Interviewer: The surface this nanobody covers is a patch of strands and loops, rich in aromatic residues, on a DUF1036 domain-containing protein from Nonomuraea fuscirosea.

The target is: MTLWLANRTSSRVAAAITFADRSLCGGEGGDYHVRGWWNIDPGVRIQVDSRDLADVGRFWYSHGHSVTGETAPSGFQYACPPQRFDRCWLIWSSDGIPRFFKEHVVTGDDLTIDFTQAG

The starting binder is: QVQLQESGGGLVQPGGSLRLSCTASESISSFYYVGWYRQISGKERELVARIFIGDGRTDYSDSVKGRFTITRDNTKNTVYLQMNSLKRGDTAVYYCNAFWISDDRMRNIWGQGTQVTVSS

Predicted structure:
Amino acid sequence: MTLWLANRTSSRVAAAITFADRSLCGGEGGDYHVRGWWNIDPGVRIQVDSRDLADVGRFWYSHGHSVTGETAPSGFQYACPPQRFDRCWLIWSSDGIPRFFKEHVVTGDDLTIDFTQAG
Amino acid sequence: QVQLQESGGGLVQPGGSLRLSCTASESISSFYYVGWYRQISGKERELVARIFIGDGRTDYSDSVKGRFTITRDNTKNTVYLQMNSLKRGDTAVYYCNAFWISDDRMRNIWGQGTQVTVSS
């Protein structure tokens, strides 16, 4: 009933997640909450949200990168700072690094997002 | 389905100016933002400028601050990029992008791109 991130690459992955949050990010915040970073060693999976995903939202978005680049260089962009961040989607600065976020559709209460080798 | 049409690209000398237009097939009032990105040959697409439709706030990349100005005309469903003091390094294909959320889903669309070439 939770969200898992799994690193299926040979390098450490820095991951970020975007999800619906109208209570915190409604109006000019863009209805979506964006958080990073989770640093995930090769072959490891971690739980990043214990809520029933359908109660949060049907569409979840993920970003991952390693020293070899982004795992999915397409989709929606957010300018991510290099340090840990916890913001609303429409609140970012031009000095961040544009990072791509991939859409995932929740069809049940659980989701595992697999990061695979880029490219 | 919403569509974006760019225009205004072309060939210009260094120091010159161009004005790009991006016209949406529907009202832009439902968008969260409209922006211009560019792809310099051999590089990834990068943000140039964007305007938030709700409050008019703007973001610019550092490479264009002070030279480029993004504006909107909601009555014409059009966003403009005024490009002044153009440099050879501004040569790229420029793409319009609009972003919004509908039915709890992030959505965006891209135009087809317009070529800007700065050369003497």

How do they meet?

Designer: Every complex here is a computed model, so the binding outcomes are predictions, not measurements. Numbering runs sequentially along each chain, without an antibody scheme. The binder's CDR3 loop lies against target Y32, Y61, F76 and W89, while CDR1 and CDR2 gather around target L90.

Interviewer: We begin with R57->F in CDR2, where the arginine hydrogen-bonds to the backbone of target L90. Does the binder become less sticky?

Designer: Yes, far less in the prediction, so the start remains the working design. No reliable binding pose emerges. Phenylalanine's side chain cannot donate that hydrogen bond, which probably contributes.

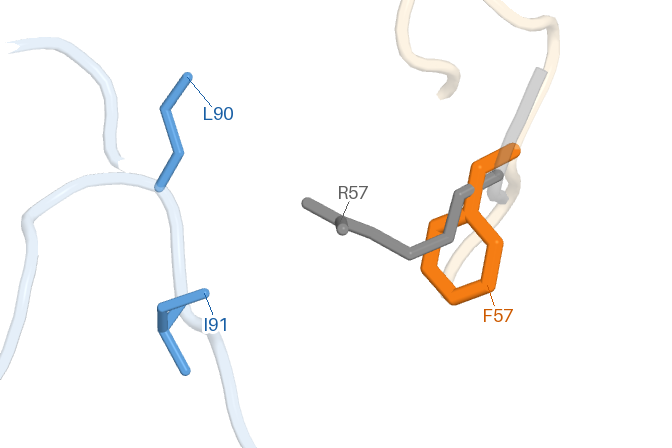
R57->F beside target L90 and I91, with the old side chain gray, the new one orange and target residues blue. These views use one predicted model apiece and draw its polar contacts as dashes; the text goes by what most predictions agree on, which may be fewer bonds.

Interviewer: Binder I53, also in CDR2, has no consistent contact with the target. Would you expect I53->S to help engagement?

Designer: Yes, it should help, and it enters the working design. The serine makes no lasting contact either, but binder D62 gains a hydrogen bond to target S94, while binder R50 leaves target W92. The benefit is presumably indirect.

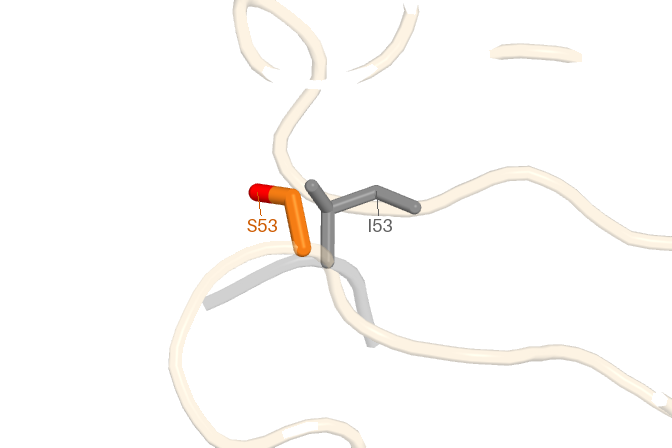
I53->S, with no target residue near enough to draw.

Interviewer: In CDR3, F99 rests on target F76, W89 and L90. Binder M106 sits among target Y32, Y61, F76 and W89, with a backbone hydrogen bond to that Y61. Do F99->V and M106->L together make a better binder?

Designer: No, a far worse one is predicted, with no trustworthy pose. The branched replacements may fit this aromatic surface poorly, but their effects cannot be separated.

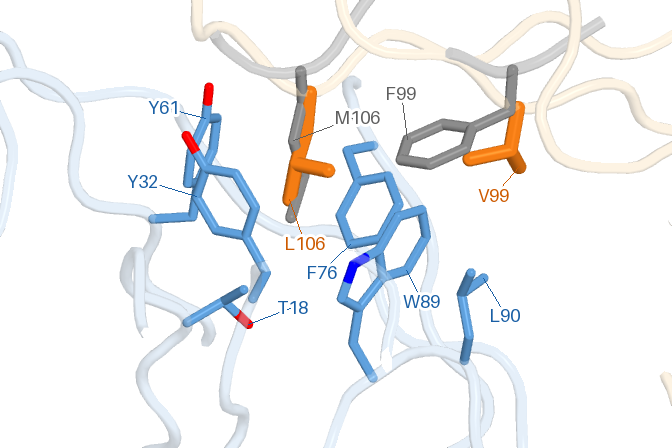
F99->V and M106->L with target T18, Y32, Y61, F76, W89 and L90.

Interviewer: F52 in CDR2 leans on target L90. Would F52->E give a stronger or a weaker candidate?

Designer: Weaker, the model suggests. Glutamate finds no stable partner, and binder R57 loses its bond to the backbone of target L90. A charged group is probably poor cover for leucine.

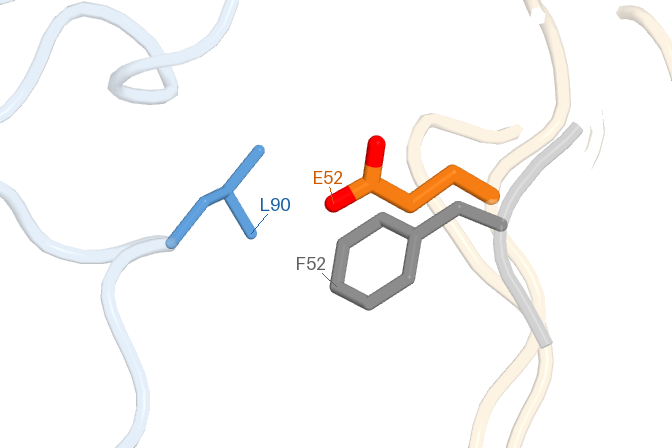
F52->E beside target L90.

Interviewer: Next come D55->N, removing a CDR2 negative charge near target E28, and M106->P, replacing the methionine in the aromatic cluster. Is the binder less sticky?

Designer: Yes, predicted binding falls sharply, and its placement becomes uncertain. Proline restricts the backbone and lacks an amide hydrogen, making it the likelier cause, though this round doesn't isolate it.

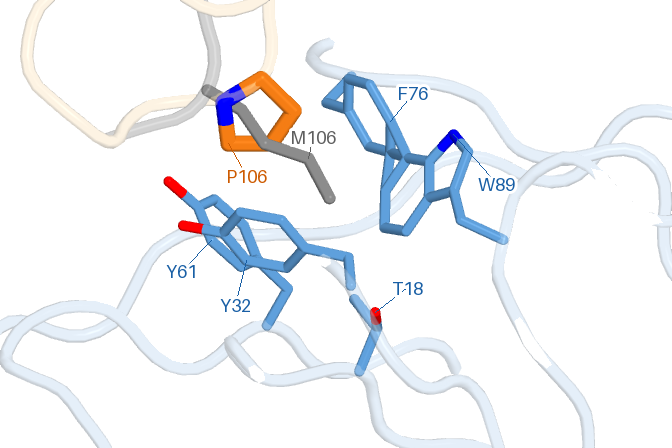
M106->P among target T18, Y32, Y61, F76 and W89.

Interviewer: D59 in CDR2 lies against target W92. Should D59->S help engagement?

Designer: No, it is expected to hinder it. Serine loses that contact, and hydrogen bonds vanish from binder R45, R57 and D62 to target Q77, L90 and S94, respectively. The aspartate may help seat this whole face.

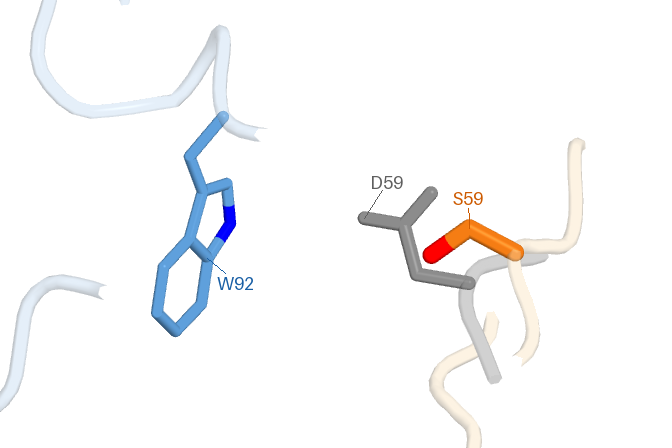
D59->S beside target W92.

Interviewer: R105 in CDR3 touches target F59 and forms a salt bridge with target E103. Does R105->D improve the binder?

Designer: No, it is modelled as far worse, without a dependable pose. Reversing the charge likely turns attraction to the glutamate into repulsion, and it also removes the long chain that lies against the ring.

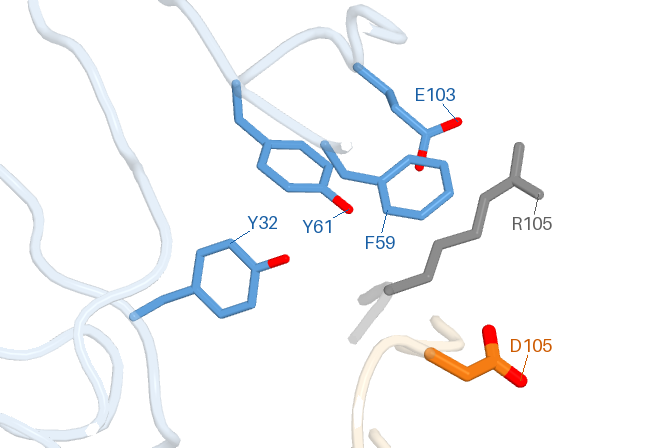
R105->D laid onto the earlier design's pose, with target Y32, F59, Y61 and E103.

Interviewer: Back to binder F99, which spans target F76, W89 and L90. Is F99->M stronger or weaker?

Designer: Weaker, by prediction. Methionine keeps only target W89, and binder Y33, R45 and L47 lose contacts too. A broad, flat ring seems better at bridging these residues than a flexible chain.

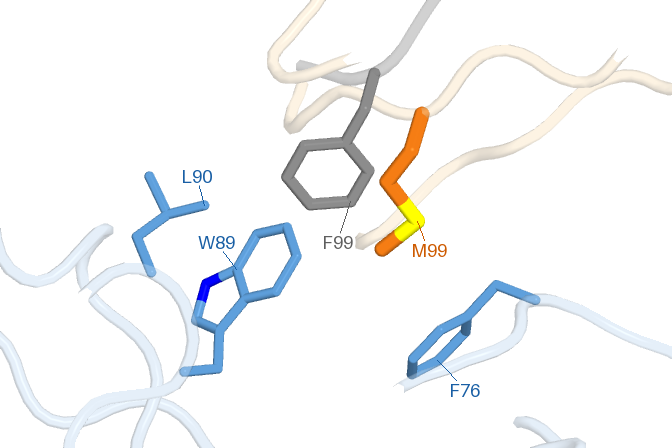
F99->M with target F76, W89 and L90.

Interviewer: D55->Y replaces the binder aspartate close to the similarly charged target E28. Does stickiness drop?

Designer: No, the prediction is about level, so the working design keeps D55. Tyrosine rests against target E28, binder R57 bonds to that residue's backbone, and binder I101 reaches target D31. These contacts bring no clear gain, which suggests the repulsion costs little.

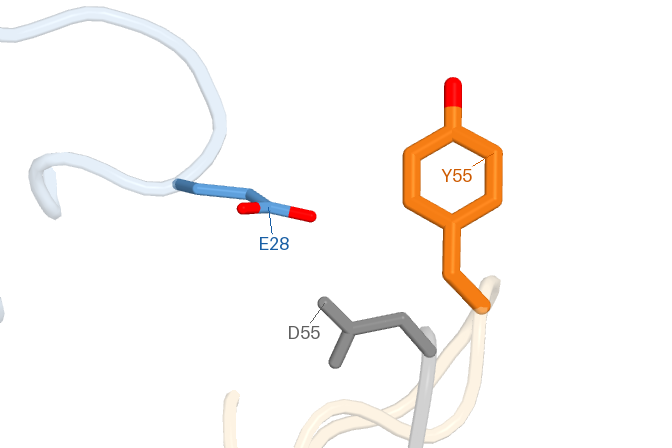
D55->Y beside target E28.

Interviewer: Would M106->W, putting a large ring where methionine meets the target's aromatic cluster, help engagement?

Designer: No, it should hinder it severely. The model cannot place the binder with confidence, probably because tryptophan is too bulky and rigid for the space.

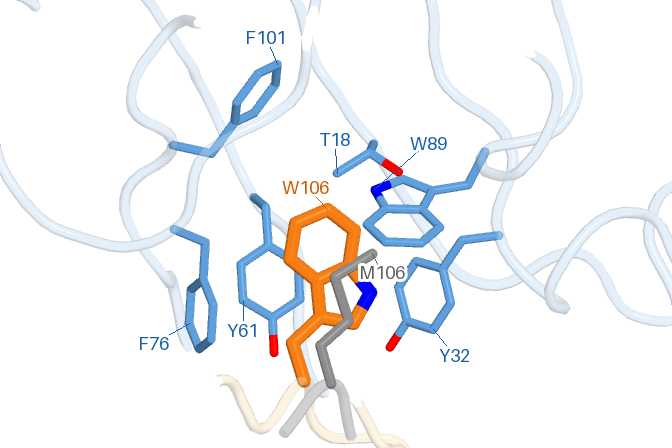
M106->W among target T18, Y32, Y61, F76, W89 and F101.

Interviewer: N108 in CDR3 touches target F76. Does N108->I make a better binder?

Designer: No, it is predicted to be much the same, and isn't kept. Isoleucine still meets target F76, and binder I101 picks up target D31. Extra hydrophobicity here apparently adds little.

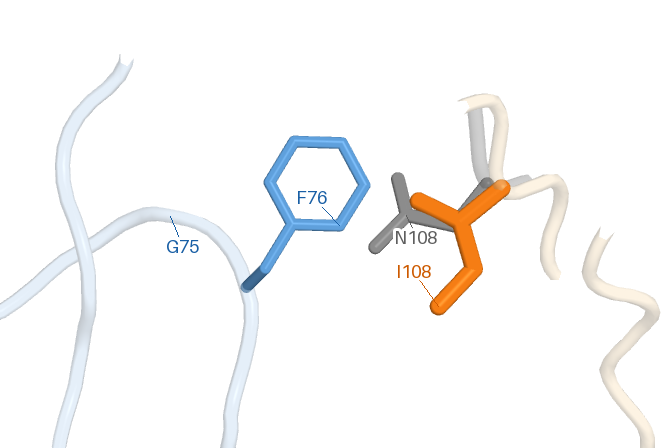
N108->I beside target G75 and F76.

Interviewer: The binder's own Y32, in CDR1, contacts target G30 and L90 and hydrogen-bonds to target D31. Is Y32->A a stronger or a weaker candidate?

Designer: Stronger in the model, so it joins I53->S in the working design. Alanine makes no persistent contact, but binder R57 gains a bond to the backbone of target E28, and binder S61 meets target W92. Removing the ring may let the binder settle differently.

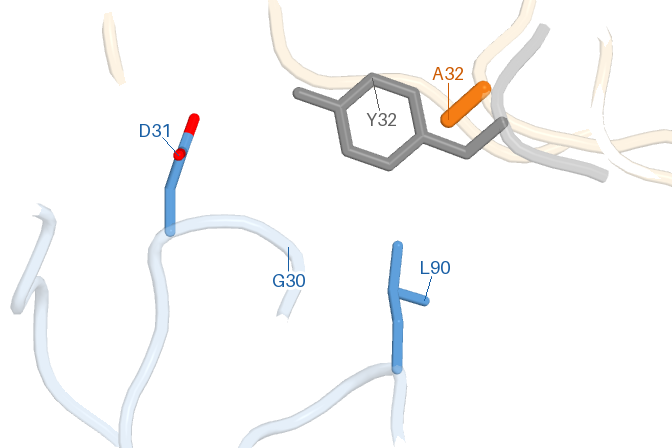
Y32->A with target G30, D31 and L90.

Interviewer: With M106->V, shortening the binder's side chain in the aromatic cluster, is it less sticky?

Designer: Yes, much less is expected, and no convincing pose appears. Valine branches beside the backbone and probably cannot reach the rings that methionine does.

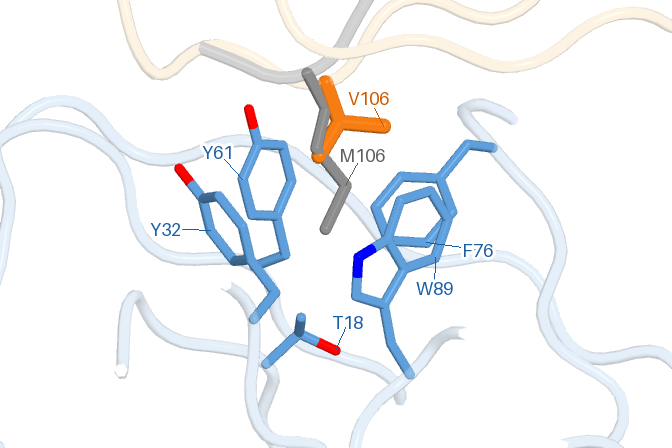
M106->V among target T18, Y32, Y61, F76 and W89.

Interviewer: D104 in CDR3 has a salt bridge to target R22 and a backbone hydrogen bond to target Y32, while binder N108 touches target F76. Would D104->I with N108->F help?

Designer: No, the pair should greatly hinder engagement, and the complex becomes unreliable. Losing the salt bridge is a plausible cause, though the added ring could also interfere.

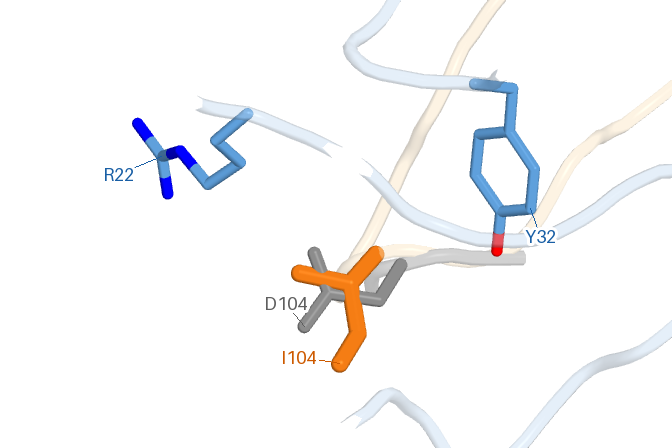
D104->I beside target R22 and Y32.

Interviewer: Y33 in CDR1 covers target L90, and binder M106 occupies the aromatic cluster. Do Y33->N and M106->L make a better binder?

Designer: No, the prediction is far worse. Leucine keeps methionine's contacts, but asparagine lets go of target L90. Binder R50, R57 and S61 each lose a contact, and although binder I101 reaches target G30, binder E44 nears the like charge of target E70. That hints at the lost tyrosine without clearing the leucine.

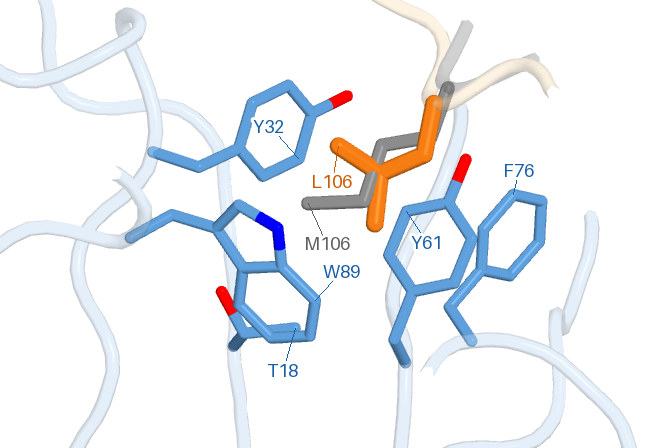
M106->L among target T18, Y32, Y61, F76 and W89.

Interviewer: Binder A32 has no regular partner, and binder N108 lies on target F76. Is A32->N with N108->Q stronger or weaker?

Designer: Stronger, as computed, and both edits enter the working design. Binder N32 meets target L90, while binder Q108 keeps target F76 and hydrogen-bonds to the backbone of target G75. Binder I101 gains target G30, and binder S61 leaves target W92. Glutamine's extra reach may help, but neither edit can take sole credit.

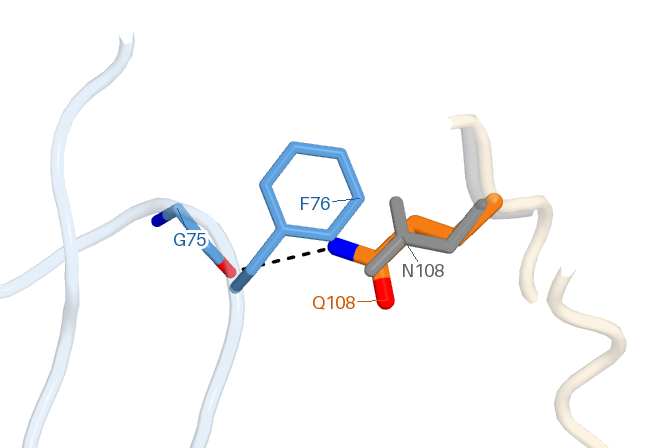
N108->Q beside target G75 and F76.

Interviewer: Does N32->S, trimming the binder residue now against target L90, reduce stickiness?

Designer: No, predicted stickiness is about equal, and N32 stays. Serine only grazes the leucine, so that contact probably matters little.

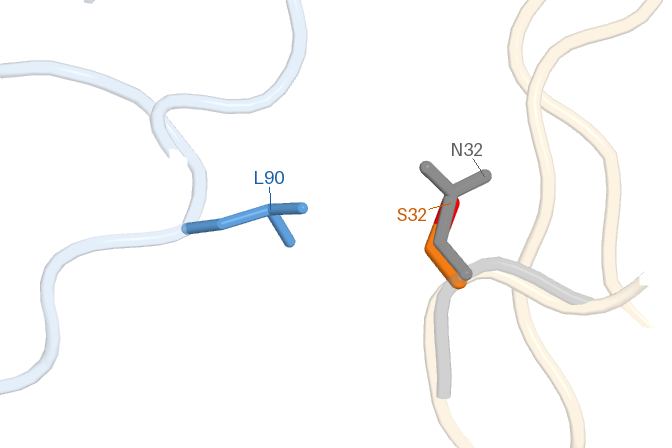
N32->S beside target L90.

Interviewer: M106->F changes the binder residue in the aromatic cluster, and Q108->W the one contacting target G75 and F76. Would they help engagement?

Designer: No, they should hinder it badly, leaving no credible pose. The two rings may crowd the site, and glutamine's hydrogen-bonding amide is gone. Either edit could be responsible.

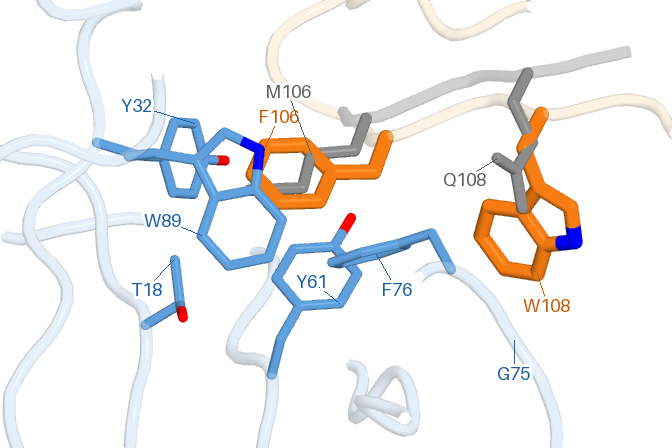
M106->F and Q108->W with target T18, Y32, Y61, G75, F76 and W89.

Interviewer: Which design is best overall?

Designer: The one carrying Y32->N, I53->S and N108->Q. It is predicted to bind far better than the start, with a confidently modelled interface.

Its sequence is: QVQLQESGGGLVQPGGSLRLSCTASESISSFNYVGWYRQISGKERELVARIFSGDGRTDYSDSVKGRFTITRDNTKNTVYLQMNSLKRGDTAVYYCNAFWISDDRMRQIWGQGTQVTVSS

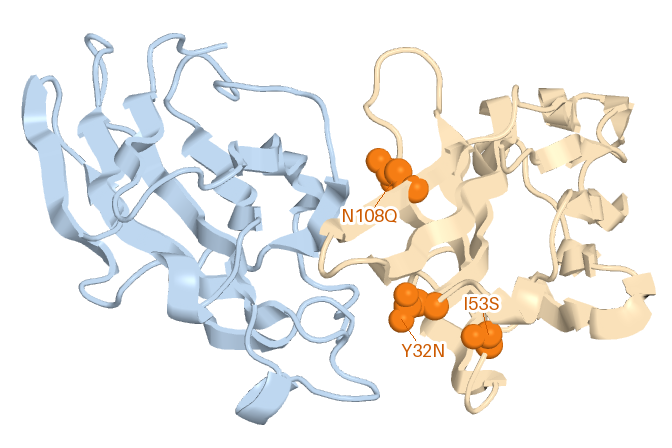
The final complex, with the target pale blue, the binder pale orange and side chains that differ from the start as orange spheres.

Interviewer: What does this target want from a binder?

Designer: The predictions favor a CDR3 that fits the target's aromatic cluster, with flexible, unbranched M106 and the broad ring of F99. Around them, they favor positive R105 opposite target E103 and, less certainly, negative D104 opposite target R22 and glutamine at 108 reaching the target's backbone.

Around target L90, they favor the binder's aromatic F52, probably Y33, and hydrogen-bonding R57, with binder D59 against target W92. Smaller side chains suit binder positions 32 and 53, while 55 accepts aspartate or tyrosine.

On the binder, they argue against a bulky or short, branched residue at 106, negative charge at 52 or 105, and losing the ring at 99. Extra contacts alone do not ensure better predicted binding.